A phenylalanine in a loop, just past a pair of glycines, is the most distinctive residue of this site on ribonuclease VapC from an unclassified Microbacterium. Beside it lie two helices rich in small and nonpolar side chains. All the structures and outcomes here were computed, and none was measured at the bench.

Target sequence: MIVIDVNVLVAAFRQDHPHHEIAHTWLGQALGGFDDVVIPDAVWTGFLRIVTLRGAFAVPSTLDEASDFIRVVVAAPAYLTAAPFTESATRLVALCQESDSTGNLVPDAYIASVALGYDCPVATFDRDFRRFDGVRVVTPST

Starting design, a 63-residue minibinder: SRRFLEANGELILDLLDGREERAEEKIRELLEEARSDEERRWLERLVERFPEFREIYEEFVSR

Structure prediction before any mutation:
Amino acid sequence: MIVIDVNVLVAAFRQDHPHHEIAHTWLGQALGGFDDVVIPDAVWTGFLRIVTLRGAFAVPSTLDEASDFIRVVVAAPAYLTAAPFTESATRLVALCQESDSTGNLVPDAYIASVALGYDCPVATFDRDFRRFDGVRVVTPST
Amino acid sequence: SRRFLEANGELILDLLDGREERAEEKIRELLEEARSDEERRWLERLVERFPEFREIYEEFVSR
Repeated sequence: MIVIDVNVLVAAFRQDHPHHEIAHTWLGQALGGFDDVVIPDAVWTGFLRIVTLRGAFAVPSTLDEASDFIRVVVAAPAYLTAAPFTESATRLVALCQESDSTGNLVPDAYIASVALGYDCPVATFDRDFRRFDGVRVVTPST
Repeated sequence: SRRFLEANGELILDLLDGREERAEEKIRELLEEARSDEERRWLERLVERFPEFREIYEEFVSR
């Protein structure tokens, strides 16, 4: 089981991303495997915002292009629809307090809280995930 | 099997890249090569979630 960070999905989707080939291959293998792949709804919200945002990439992605990608990912057999954790808001705040995570770090704290709830690693290119005590990090690689 | 897992990954990549004809070829190969319950269940879940492949699956199981 593994939780996927926004930056892995963005890299796998955008051919012009520096990590595209690594993330694309890695995500295909993860979704083709027998271990569950968890992508929380907040990660999808972040993905859609980033790939359609003017200035993030030379040409913003269309909603149709993003929809086609999402459809394949959520239909993959390894894809697990995450269930809400009891007291998830309280757990998130506690994790933010323990790691001194505010502002732009709160989405990372949320993803970390989901990974702790499932007792599984986070797949990410962002080494700052190591700030969350007890969170294991997997960096996509060949 | 390792070959099955590699072909699964390639199938997902073909779907992500919109290579529909290659994806259909890989599904036919995986249906012939599946040996374990885990491998068969992976394909069953795929067919449930991709109705476009239902006819291929139904043709195979009727053989």

The binder's first helix lay along the target's His24 to Gly32 and reached across to Phe69 and Val72. Its third helix covered the target's Ala75 to Pro77, and both helices met the loop phenylalanine, Phe34. Each trial edited the incumbent, the best binder up to that point.

The L15H variant was predicted to bind far less tightly than the starting design. The binder's Leu15, in the first helix, had rested against the target's Val72, and histidine kept that contact. A polar ring is probably a poor partner for valine's methyl groups.

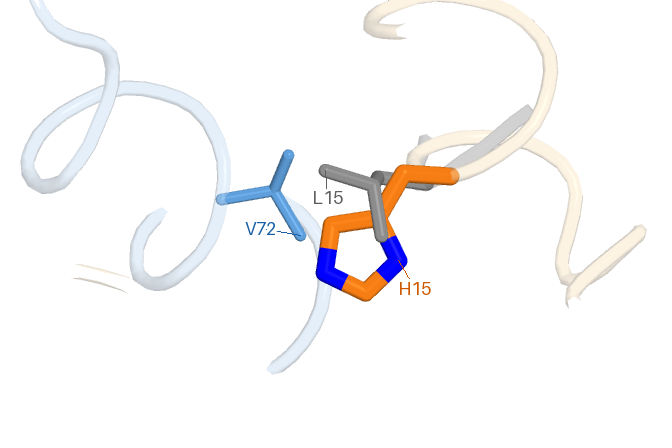
L15H beside target Val72, with the old side chain gray, the new one orange and target residues blue. Dashes in these pictures mark polar contacts in a single prediction; only those that persist from model to model count as bonds in the text.

With L15D and E38I applied, predicted binding fell sharply. The binder could no longer be placed reliably, leaving no new contacts to read. The old side chains had touched the target's Val72 and Phe34, respectively. A carboxylate against valine would be costly, though neither edit was tested alone.

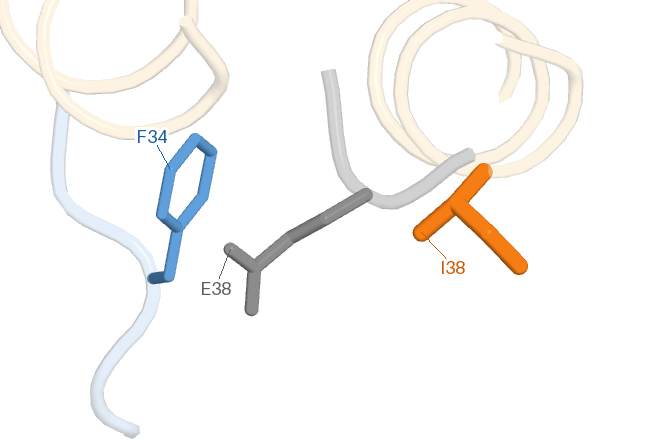
E38I near target Phe34, with the variant laid onto the earlier pose.

Changing the binder by N8R and L15F brought a large computed impairment. Arginine kept Asn8's hydrogen bond to the target's Gly32 backbone and added one to Gly33, while phenylalanine still met Val72. However, the binder's Phe4 and Glu38 both came off target Phe34, suggesting that the bulkier pair shifted its seating.

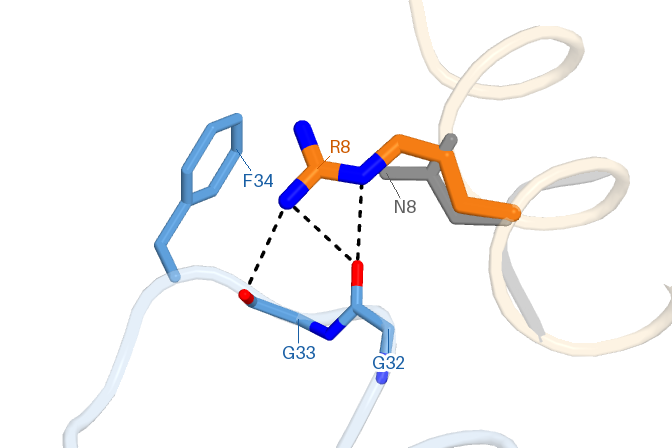
N8R with target Gly32, Gly33 and Phe34.

With N8S and R49Y, the modelled binder appeared to hold about as tightly, and the incumbent stayed. Serine preserved the bond to the target's Gly32. Tyrosine lay on target Ala75 as Arg49 had, but without its bond to the Ala76 backbone. A new bond from binder Arg45 to the target's Pro77 backbone may have compensated.

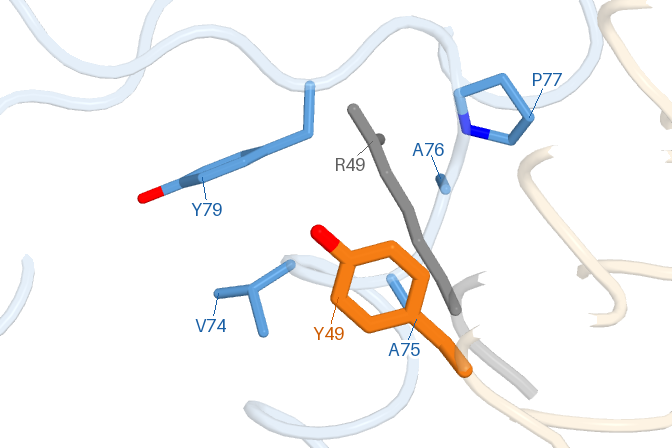
R49Y with target Ala75, Ala76 and Pro77.

For I12M, the predicted result was a gain, and this variant became the incumbent. Methionine, midway along the first helix, touched the same target residues as isoleucine: Gly28, Leu31 and Ala76. Those contacts alone do not explain the gain, but a flexible, unbranched chain may fit that shallow, nonpolar surface better.

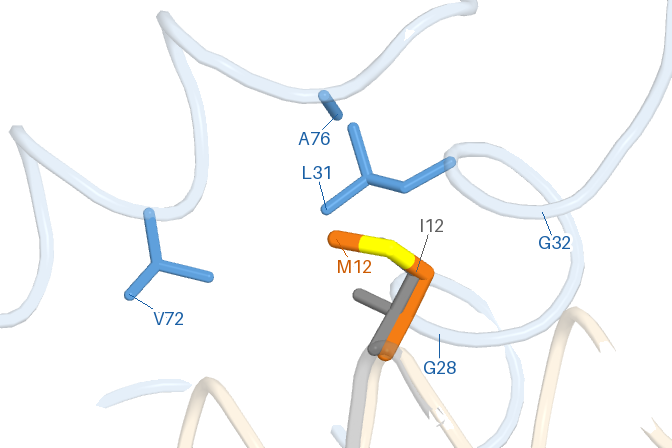
I12M among target Gly28, Leu31 and Ala76.

Introducing L5Y, N8Y, R49M and F50L greatly decreased predicted affinity and left no trustworthy pose. The original residues had touched the target's Phe34, Gly32, Ala75 and Val72. Methionine and tyrosine could have disrupted the backbone hydrogen bonds made by binder Arg49 and Asn8, but the four effects cannot be separated.

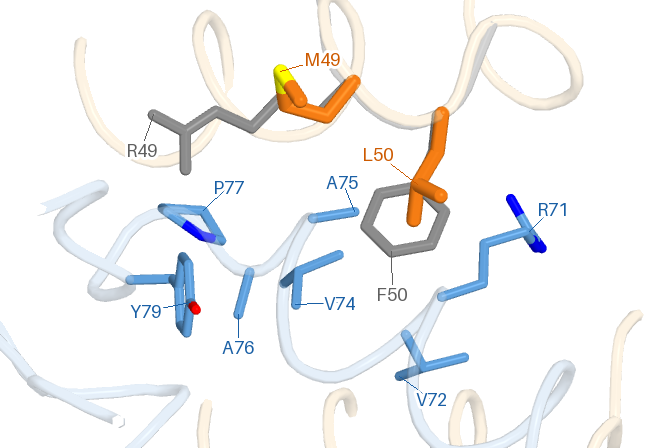
R49M and F50L near target Val72 and Ala75, laid onto the earlier pose.

The variant carrying F4Y, L13T, L46M and R49I was predicted to bind much more weakly. Tyrosine lost Phe4's hold on the target's Phe34, and threonine kept only His24 of Leu13's partners, giving up Thr25 and Gly28. Methionine stayed on target Pro77. Isoleucine touched Ala75 and Pro77 but could not replace Arg49's backbone bond. The losses were spread across the interface.

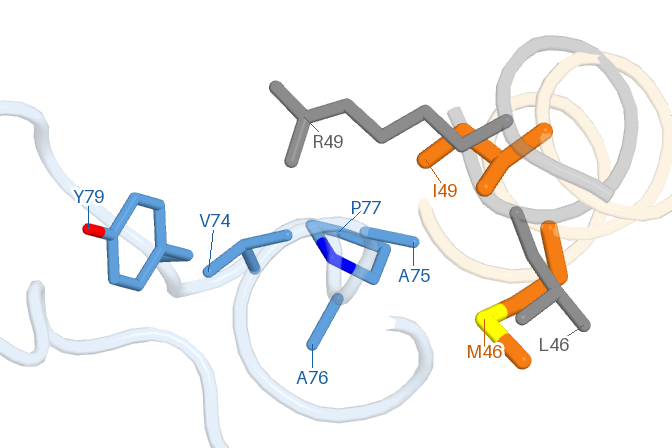
R49I and L46M with target Ala75, Ala76 and Pro77.

With E58D applied, predicted binding was maintained, and the edit was not kept. Neither acid, out in the binder's fourth helix, touched the target steadily.

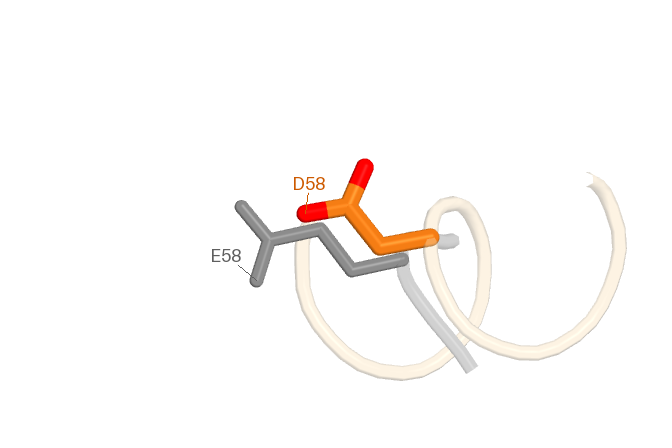
E58D, with no target residue close enough to draw.

Together, E10A, L13W, L15I and E52L produced a severe computed impairment. Tryptophan reached the target's Leu27 and Phe69 and bonded to the His24 backbone, but binder Met12 left Gly28 and Leu31, and binder Asp17 lost its bond to His24. The big ring may have displaced its neighbours. Isoleucine only grazed target Val72, leucine forfeited Glu52's salt bridge to target Arg71, and position 10 stayed out of contact.

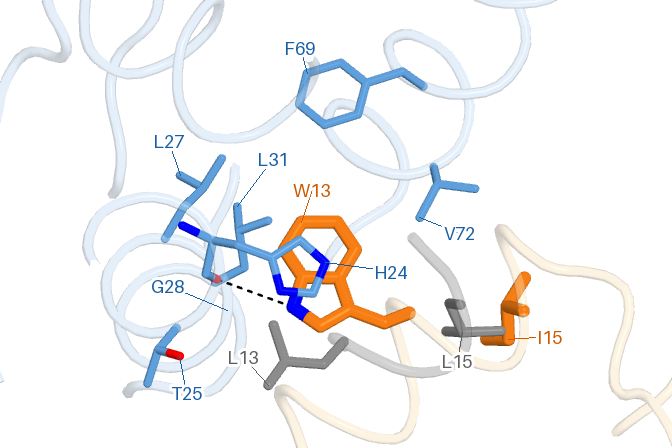
L13W and L15I with target His24, Leu27, Phe69 and Val72.

With R45Y and L46V, the binder appeared to bind less tightly in the prediction. Both third-helix positions still touched the target's Pro77, but binder Trp42 and Arg49 lost their backbone bonds to Gly33 and Ala76. The helix perhaps sat differently over the proline.

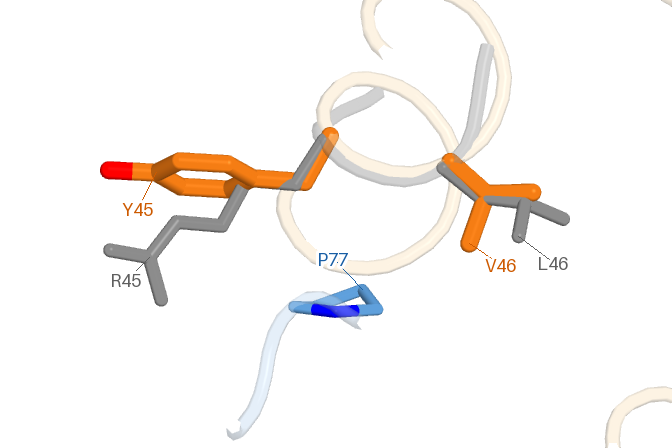
R45Y and L46V against target Pro77.

For E10Q, L13G, R22E and E38R, the computed result was a gain, and all four were carried forward. Glycine gave up most of Leu13's contact, yet binder Leu16 now reached the target's Leu27 and Leu31, and binder Asp17 settled against His24. Removing the side chain may have let the helices draw closer, although no edit was isolated. Arginine kept Glu38's contact with target Phe34, binder Trp42 lost its bond to Gly33, and positions 10 and 22 made no steady contact.

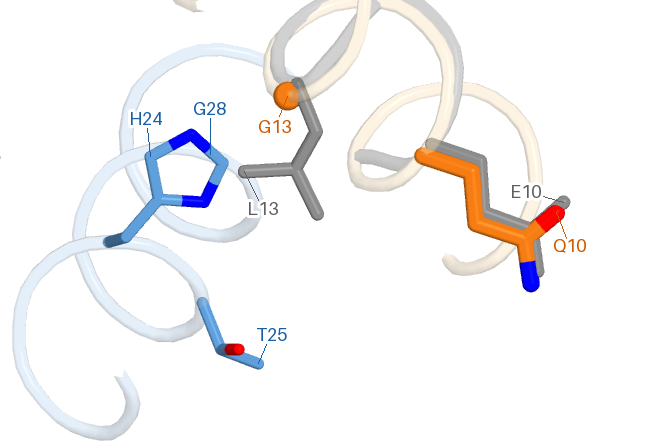
L13G and E10Q near target His24, Thr25 and Gly28.

Introducing L30I and E39D increased predicted affinity, giving a new incumbent. Position 30, in the binder's second helix, had no steady target contact, and either acid at 39 merely brushed the target's Phe34. Binder Trp42 gained a bond to the Gly32 backbone, while binder Glu52 lost its bridge to Arg71. Any benefit was presumably indirect.

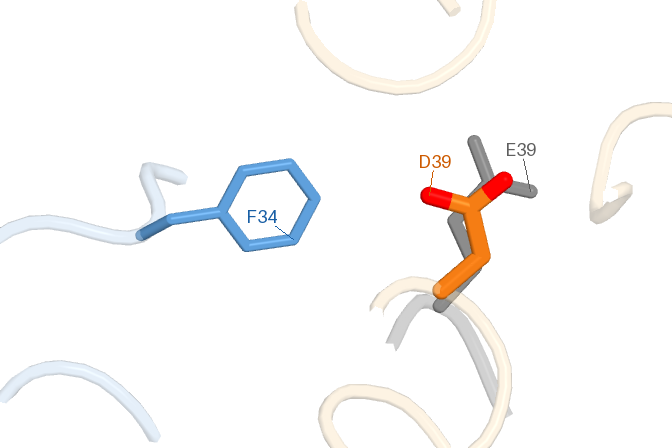
E39D near target Phe34.

The A34V variant was predicted to bind about as tightly as the incumbent and was set aside. This binder loop position stayed clear of the target with either side chain.

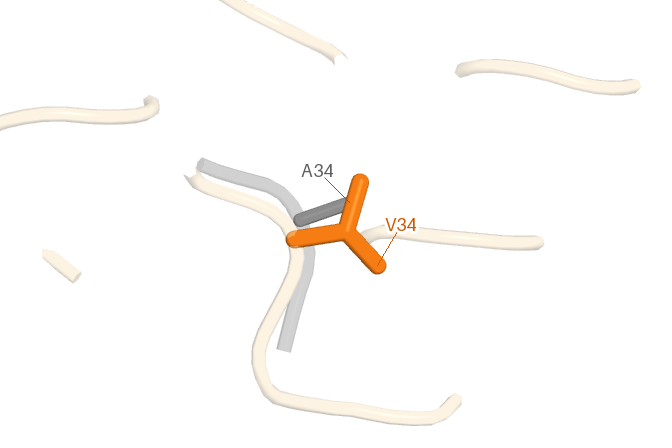
A34V, with no target residue within drawing range.

With F4Y, L5T, M12N and R38I applied, predicted binding dropped steeply, and no dependable pose emerged. Three edits altered the binder's cover over the target's Phe34, while asparagine replaced the methionine on Gly28, Leu31 and Ala76. Adding so much polarity to a greasy interface is a plausible cause.

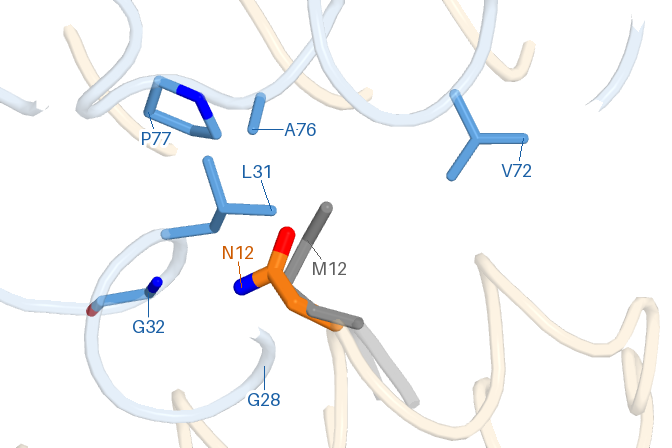
M12N with target Gly28, Leu31 and Ala76.

Changing the binder by G9T had no net computed effect, so glycine stayed. Threonine leaned on the target's Gly28 and Gln29, which glycine had only skimmed, and binder Glu52 regained its bridge to Arg71. Evidently there was room, but little to gain by filling it.

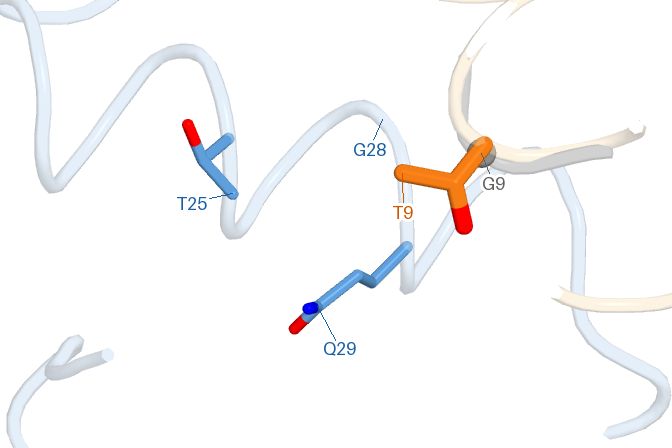
G9T with target Gly28 and Gln29.

With I27V and V61R, the modelled binder appeared to bind about as well, and neither edit was retained. These positions, in the second and fourth helices, made no steady target contact before or after.

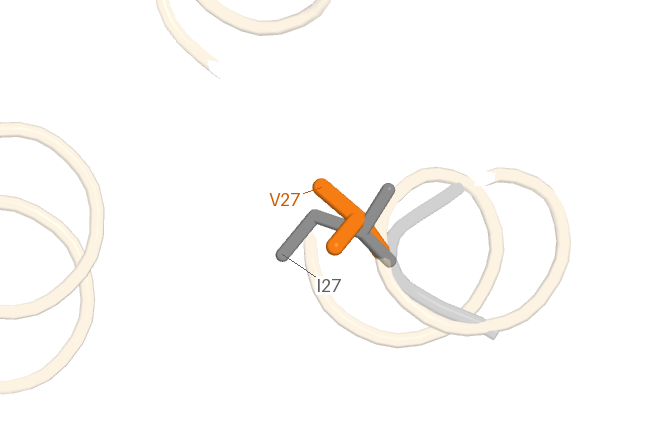
I27V, with no target residue near enough to show.

For L16K and R38E, the predicted result was a heavy loss, with no reliable placement. Binder Leu16 had nestled among the target's Leu27, Leu31, Phe69 and Val72, an unwelcoming place for a charge. Glutamate at 38 had been compatible with a pose in earlier designs, so lysine is the likelier cause.

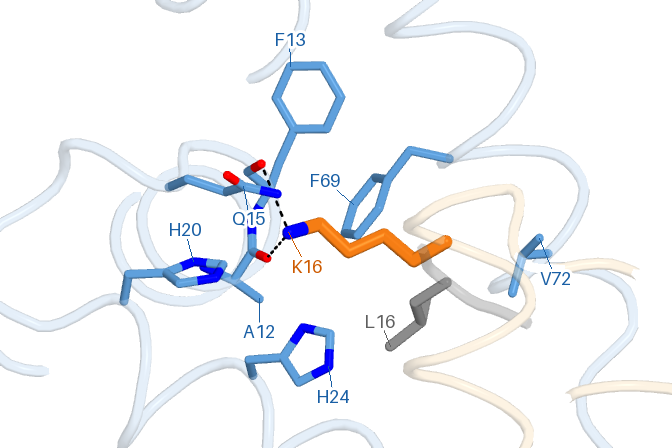
L16K with target His24, Phe69 and Val72.

Introducing L5M, G13Q, L16H and R38W sharply decreased predicted affinity, again without a credible pose. Histidine put a polar ring where Leu16 had filled the nonpolar patch, glutamine restored bulk opposite the target's His24 and Gly28, and the other two changed residues lying on target Phe34. Any of them could have contributed.

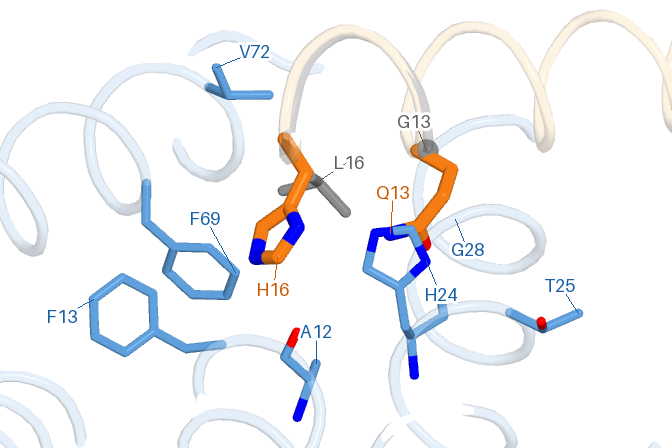
L16H and G13Q near target His24, Gly28, Phe69 and Val72, laid onto the earlier pose.

The variant with F4Y, L5Q, N8E and G9A was predicted to bind far less tightly. Tyrosine had no steady contact with the target's Phe34, and glutamine scarcely reached it. Glutamate, normally unable to donate a hydrogen bond, lost Asn8's link to the Gly32 backbone, and binder Trp42 lost its own. Alanine's contact with target Gln29 and renewed contacts with Arg71 apparently could not compensate.

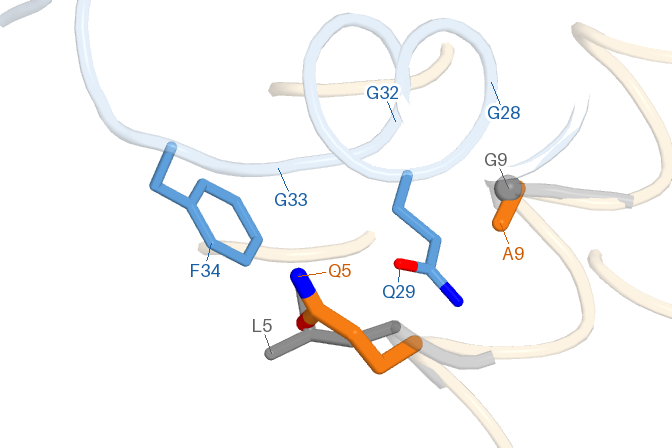
L5Q and G9A with target Gln29, Gly32, Gly33 and Phe34.

The best design overall therefore carried E10Q, I12M, L13G, R22E, L30I, E38R and E39D. It was predicted to bind far better than the start, with a confidently modelled interface.

Final design: SRRFLEANGQLMGDLLDGREEEAEEKIREILEEARSDRDRRWLERLVERFPEFREIYEEFVSR

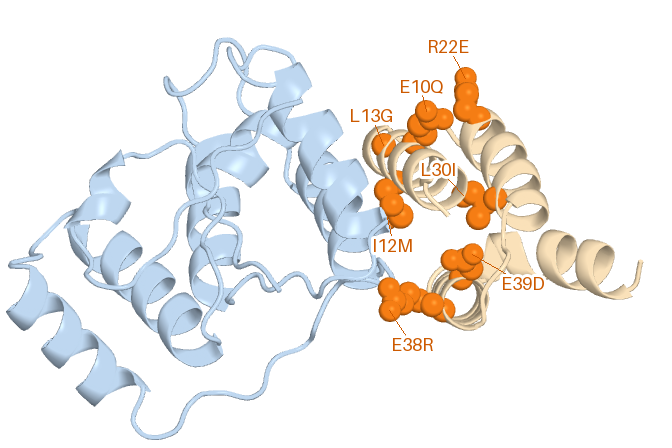
The final complex, with the target pale blue, the binder pale orange and side chains that differ from the start as orange spheres.

For this target, the predictions favor a close-fitting nonpolar face on the binder's first helix: Met12 over the target's Gly28, Leu31 and Ala76, Leu15 on Val72, and Leu16 among Leu27, Leu31, Phe69 and Val72. Glycine at binder position 13 appears to suit that fit, though it arrived with other edits. Around the target's Phe34, they favor binder Phe4, Leu5 and Trp42, with Arg38 alongside. Binder Arg45 and Leu46 cover target Pro77, while Arg49 and Phe50 cover Ala75.

The favored polar contacts are a small donor at binder position 8, asparagine or serine, and Trp42, both bonding to the target's Gly32 backbone, plus binder Asp17 to His24. Arg49 also bonds to target backbone, though tyrosine was tolerated there in one pairing, and the salt bridge to target Arg71 seemed dispensable. The predictions argue against polar or charged side chains at binder positions 12, 15 and 16, bulky ones at 8 and 13, and added polarity at 4 and 5, with the caution that most of those warnings rest on edits made in combination.